# Side-chain changes in a minibinder against a glyoxalase-like protein

The binder covers a patch of strands and loops on a glyoxalase-like domain-containing protein from Actinomycetota, where aromatic and aliphatic side chains lie among polar ones. All structures and binding outcomes here are computed, and none has been checked by experiment.

Target sequence: MTNEWARPVVYFQIEALNIDVLEPFYRQMFNWDISEGFLRQIPTGIGGPENGIGGHMSQGTRGGVTLFIQVKNVEASRAMAVSLGGTLTSEPFQIPGRALIAGIEDPEGNPITLVQQ

Starting binder: SPQEIKFVIFATMDYVIEDNIDEAIAVFKKFLKRVKKKDDALDFLDGMYEFFKKYANNPKFLKRIRELKAEVEAQ

Structure prediction before any mutation:
């Protein structure tokens, strides 16, 4: 183990199978002020520490939660993920004006999005 | 791949919500550089037109998608 800081979770995504059911669930359970639209923003940090994690909810077909984890180098992390039994689900994609990102799954198939620092 | 399409849709939707249509189109152009077949590029643009018409219905963006399709057709 290196002396480096743990790589932080910086964002999350909830993919709803039925967003008309799931959005009210989170809003009513946790008082999340979830926005309208296709990408419904979740400002979960507003009521807590200034460094709280936000996310979004969207309608999809797989369901589940994806963690967005910040890494120093997306290509190195992709190689390490494979060596540790994970799989790559995308090539790195440079969002114009934003971060370089890439999809992986852990060895049990849980989705993760890598976000380059 | 399916995950790359998902990244494209989410990034584009964020820009469309901000009415940043130039950057939204830039996301499509970035993705299209990876698409080798003309017919696949045209199919992508048709699908995105229908998707964003349904979920965002921003007239400026929809017009820009059709302009981009025409550019691809002309190649």
């Amino acid at each position: 183990m290196t002396n480096e800081w743990a790589r932080p979770v910086v964002y999350f995504q909830i993919e709803a199978l039925n967003i008309d059911v799931l959005e009210p669930f989170y809003r009513q359970m946790f008082n999340w002020d979830i926005s309208e639209g296709f990408l419904r923003q979740i400002p979960t940090g507003i009521g807590g520490p200034e460094n709280g994690i936000g996310g979004h909810m969207s309608q999809g077909t797989r369901g589940g939660v994806t963690l967005f984890i910040q890494v120093k180098n997306v290509e190195a992390s992709r190689a390490m993920a494979v060596s540790l039994g994970g799989t790559l689900t995308s090539e790195p994609f440079q969002i114009p004006g934003r971060a370089l990102i890439a999809g992986i799954e852990d060895p049990e198939g849980n989705p993760i999005t890598l976000v380059q620092q | 791949s399916p995950q790359e399409i998902k990244f494209v849709i989410f990034a584009t939707m964020d820009y469309v919500i901000e009415d940043n249509i130039d950057e939204a189109i830039a996301v499509f152009k970035k993705f299209l550089k990876r698409v080798k077949k003309k017919d696949d590029a045209l199919d992508f643009l048709d699908g995105m037109y229908e998707f964003f018409k349904k979920y965002a219905n921003n007239p400026k963006f929809l017009k820009r998608i059709r302009e981009l399709k025409a550019e691809v057709e002309a190649q």

Binder helix 1 spans the patch from target S90 to R98. Helix 2 covers target F93 and P96, and helix 3 reaches target F38.

## 1. K6L, F10D, T12S, R34F

In helix 1, K6 forms a salt bridge with target E15, F10 lies against target Q13, F38, L39 and H56, and T12 has no steady contact. In helix 2, R34 hydrogen-bonds to the backbone of target P92 and touches target F93. For this mutant, the model expects binding to fall sharply. No reliable pose emerges. Placing a carboxylate beside hydrophobic residues at position 10 is a plausible cost, though no change is isolated.

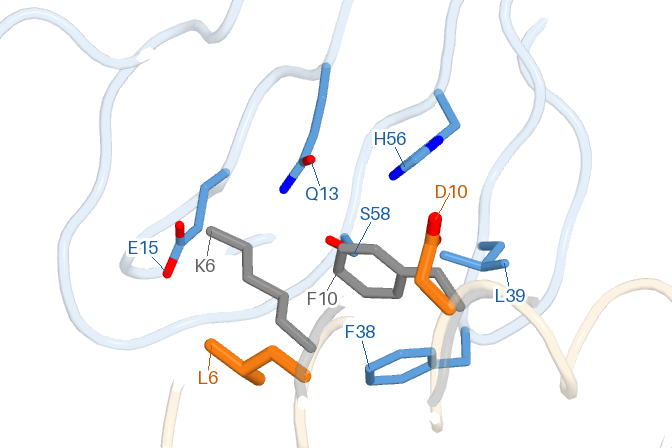
F10D and K6L overlaid on the earlier pose, with old side chains gray, new ones orange, and target residues including E15, F38 and L39 blue. Throughout, dashed lines are the polar contacts of just the one model drawn; the text counts only contacts that most of the models share.

## 2. D14V

D14, in helix 1, forms a salt bridge with target R98. It would seem that D14V leaves predicted affinity lower. The binder's placement becomes uncertain, perhaps because valine offers the arginine no polar partner and suits a helix poorly.

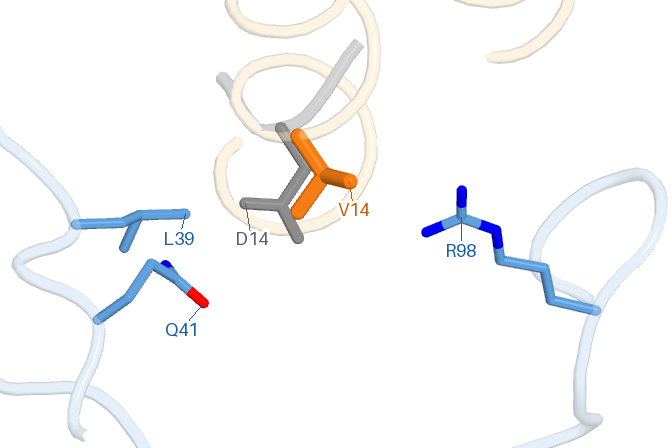
D14V near target L39, Q41 and R98.

## 3. Q3S, E4R, A11Y, Y15F

Along helix 1, Q3 and E4 touch target S90, E4 also bonds to the backbone of target E91, and A11 meets target I95. Y15 hydrogen-bonds to target R98 and the P96 backbone. In silico, these changes should lower affinity greatly. The model finds no convincing pose. Crowding at position 11 or loss of the Y15 hydroxyl could contribute.

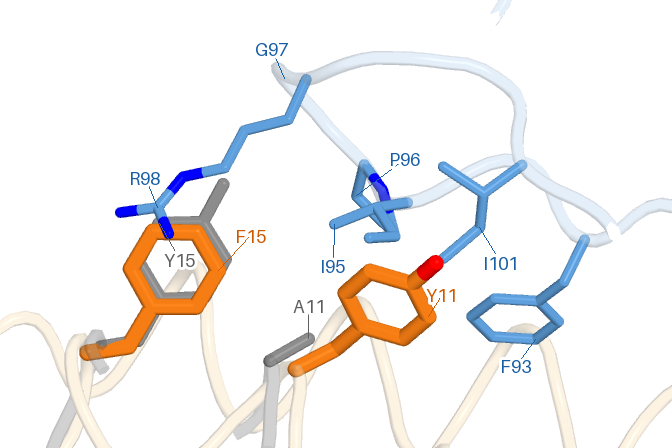
A11Y and Y15F overlaid on the earlier pose, near target I95, P96 and R98.

## 4. R34Y

This mutant changes only R34, the helix 2 partner of target P92 and F93. If R34Y is made, modelled binding is likely to be far poorer. No dependable contacts can be read, but an aromatic ring probably cannot reproduce arginine's flexible reach to the target backbone.

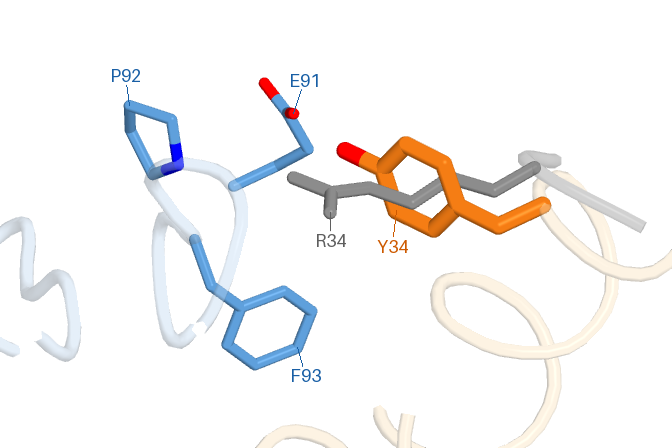
R34Y beside target E91, P92 and F93.

## 5. K30E

K30, in helix 2, rests against target F93. Predicted binding is examined for K30E, and the result is a large gain over the starting design. E30 touches target F93, Q94 and P96. Elsewhere, binder F7 gains target F93 and binder D14 bonds to target Q41, while binder F10 loses target Q13. Glutamate forms no salt bridge with the target, so better seating of the helix may explain the gain. K30E is carried forward.

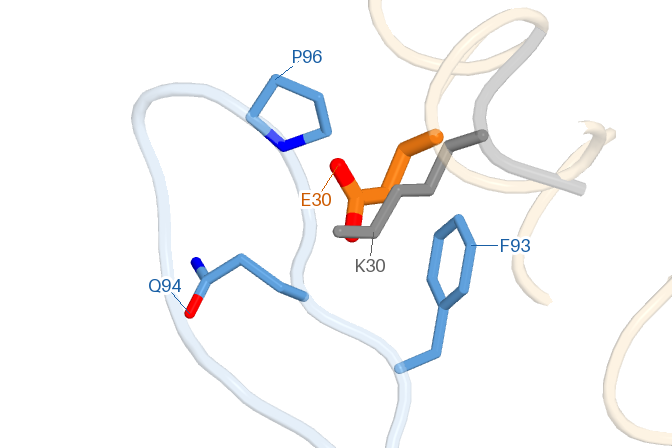
K30E against target F93, Q94 and P96.

## 6. I17Q

I17, in helix 1, only grazes target L39. For I17Q, the model expects binding to hold. Glutamine hydrogen-bonds to that residue's backbone, which may just repay the cost of taking its amide out of water. The change is not adopted here.

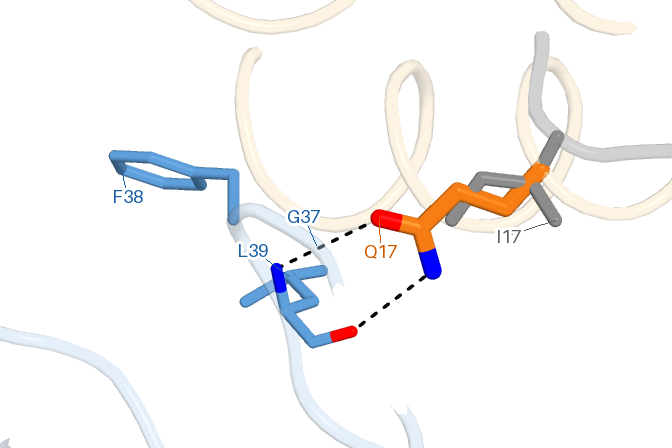
I17Q near target G37, F38 and L39.

## 7. D14S, I17Q, E23L, Y55N

D14 pairs with target Q41 and R98, and I17 skims target L39. E23 in helix 2 brushes target P96 and G97, while Y55 in helix 3 leans on target F38. It would seem that these changes leave predicted affinity higher.

S14 hydrogen-bonds to target R98, and Q17 to the backbone of target F38 and L39. L23 settles on target P96, and N55 still meets target F38. Binder K6 and F10 lose target E15 and H56, respectively. Leucine plausibly suits the nonpolar proline ring, but the credit cannot be divided. All four changes are kept.

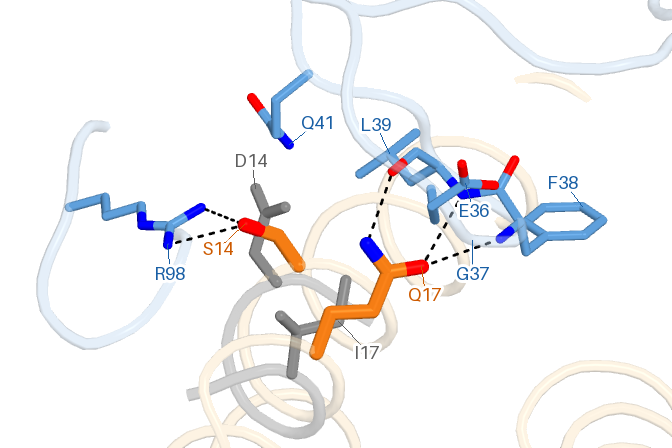
D14S and I17Q near target F38, L39, Q41 and R98.

## 8. L42I

L42, in helix 3, makes no lasting target contact. In silico, L42I should not appreciably alter affinity. Isoleucine also stays off the interface, which probably explains the tolerance, although binder E4 slips from target S90. L42 stays.

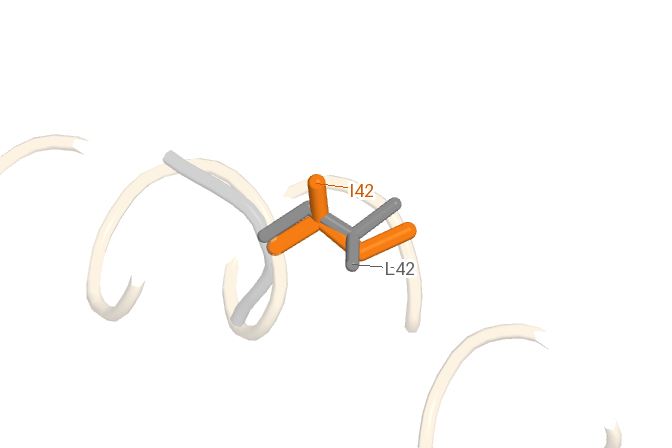
L42I, with no target residue close enough to draw.

## 9. F7L, A11V, F31Y, F51D

F7, in helix 1, covers target I101, A102, G103 and T113, and A11 meets target I95. F31 in helix 2 touches target F93, and F51 in helix 3 touches target F38. If these changes are made, computed binding is likely to be much poorer. L7 reaches only target I101, D51 has no steady contact, and binder Q3 and E4 leave target S90. V11 and Y31 keep their partners, so lost aromatic packing at positions 7 and 51 is the likelier explanation.

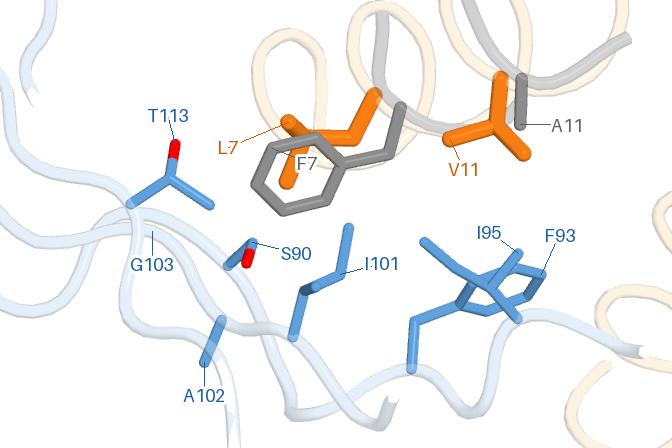
F7L and A11V near target I95, I101, A102, G103 and T113.

## 10. M13K, A26T, E30D, F31I

M13, in helix 1, contacts target F38. In helix 2, A26, E30 and F31 together cover target F93, Q94 and P96. Predicted binding for this mutant shows a large loss relative to the best design so far. Its pose is unresolved. A charge beside target F38 or a poorer fit along helix 2 could be responsible.

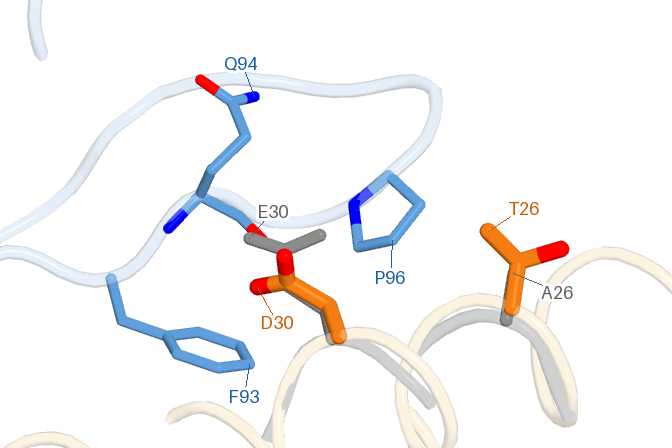
E30D and A26T overlaid on the earlier pose, near target F93, Q94 and P96.

## 11. F31Y

F31 lies against target F93. For F31Y alone, the model expects binding to hold. Tyrosine preserves the ring contact, while binder E4 loses target S90. The hydroxyl appears tolerated, suggesting that other changes drive the loss in mutant 9. F31 stays.

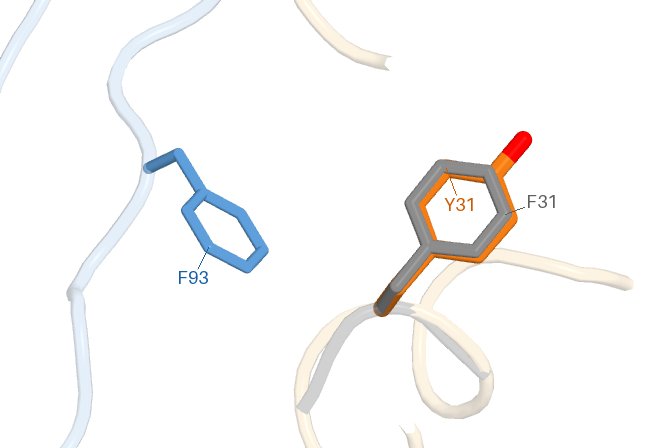
F31Y beside target F93.

## 12. F7K, S14N, R34Y, A70K

F7 covers the strand surface around target I101, S14 bonds to target R98, and R34 engages target P92 and F93. A70, in helix 4, has no steady contact. It would seem that these changes leave predicted affinity far lower. No trustworthy pose results. R34Y is damaging alone in mutant 4, and lysine on the largely nonpolar patch under position 7 may add to the cost.

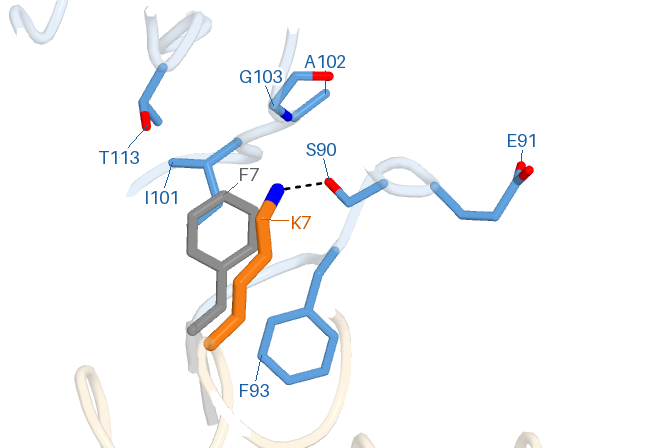
F7K near target F93, I101, A102, G103 and T113.

## 13. F10Y

F10 sits against target Q13, F38 and L39. In silico, F10Y should leave affinity about the same. Tyrosine keeps these contacts and hydrogen-bonds to target S58, and binder K6 regains its salt bridge with target E15. The contacts do not explain the lack of a gain. F10 stays.

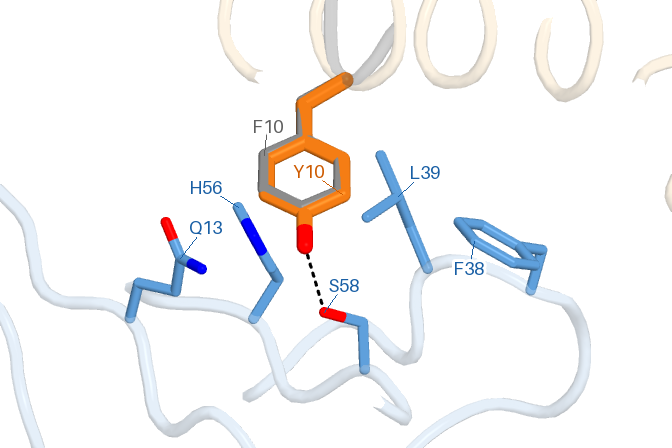
F10Y among target Q13, F38, L39, H56 and S58.

## 14. E4L

E4, early in helix 1, touches target S90. If E4L is made, modelled binding is likely to be better. Leucine lies against target F93 instead, probably extending the hydrophobic cover that binder V8, V27 and F31 give that ring. E4L is carried forward.

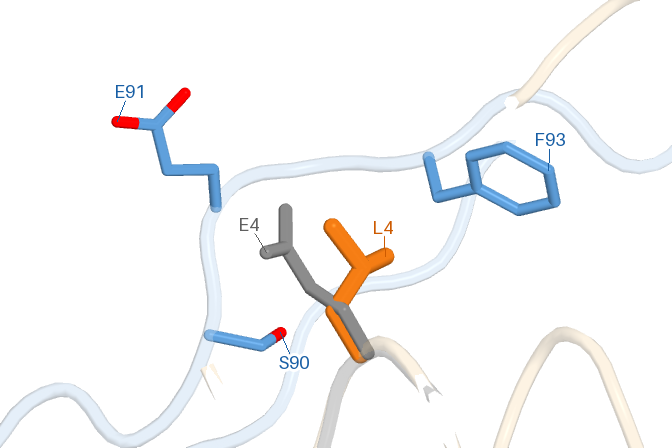
E4L near target S90, E91 and F93.

## 15. A26R

A26, in helix 2, rests on target P96. Predicted binding is examined for A26R, and the result is parity with the best design so far. Arginine keeps the contact, and binder F10 picks up target Q13. The long side chain can presumably point its charge toward water. A26 stays.

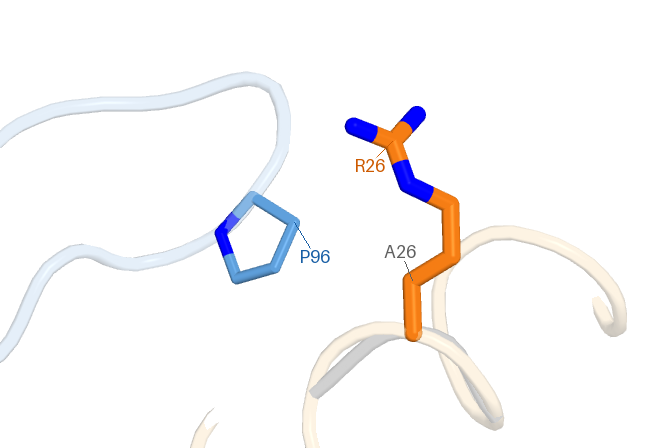
A26R beside target P96.

## 16. F7H, V8L, Y15W, Q17W

In helix 1, F7 covers target S90 and the I101 patch, and V8 meets target F93. Y15 bonds to target P96 and R98, and Q17 to the backbone of target F38 and L39. For this mutant, the model expects binding to fall steeply. It cannot place the binder with confidence. A more polar ring at position 7 and extra bulk at the other sites may disrupt the fit.

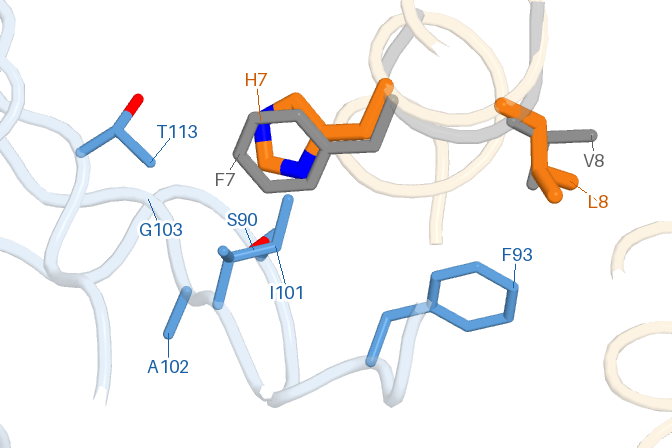
F7H and V8L overlaid on the earlier pose, near target S90, F93, I101 and T113.

## The resulting design

Mutant 14 is the best overall, carrying E4L, D14S, I17Q, E23L, K30E and Y55N. Its interface is modelled with confidence, and its predicted binding is far better than that of the start.

Final sequence: SPQLIKFVIFATMSYVQEDNIDLAIAVFKEFLKRVKKKDDALDFLDGMYEFFKKNANNPKFLKRIRELKAEVEAQ

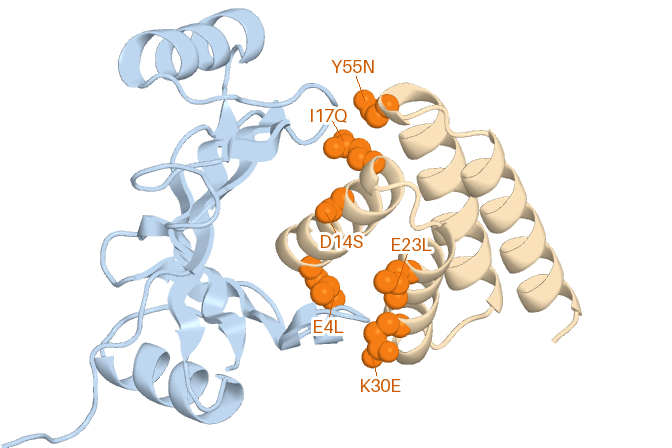
The final complex, with the target pale blue, the binder pale orange and side chains that differ from the start as orange spheres.

## What the target wants

The predictions favor hydrophobic cover for target F93 and P96, supplied by binder L4, V8, L23, V27 and F31, with glutamate rather than lysine at position 30. Only E4L and K30E improve predicted binding as single changes. The favored designs also keep F7 over the target I101 patch, a small A11 against target I95, and F10, M13 and F51 around target F38, though the evidence against replacing these comes from combined changes.

Polar groups complete the modelled interface: binder R34 and Q17 bond to the target backbone, while binder S14, Y15 and E18 engage target R98. Tyrosine at binder position 10 or 31, arginine at 26 and isoleucine at 42 appear neutral. The predictions disfavor valine at 14 and tyrosine at 34 and, less certainly, charges at 7, 10, 13 or 51 and added bulk along the contact face of helix 1.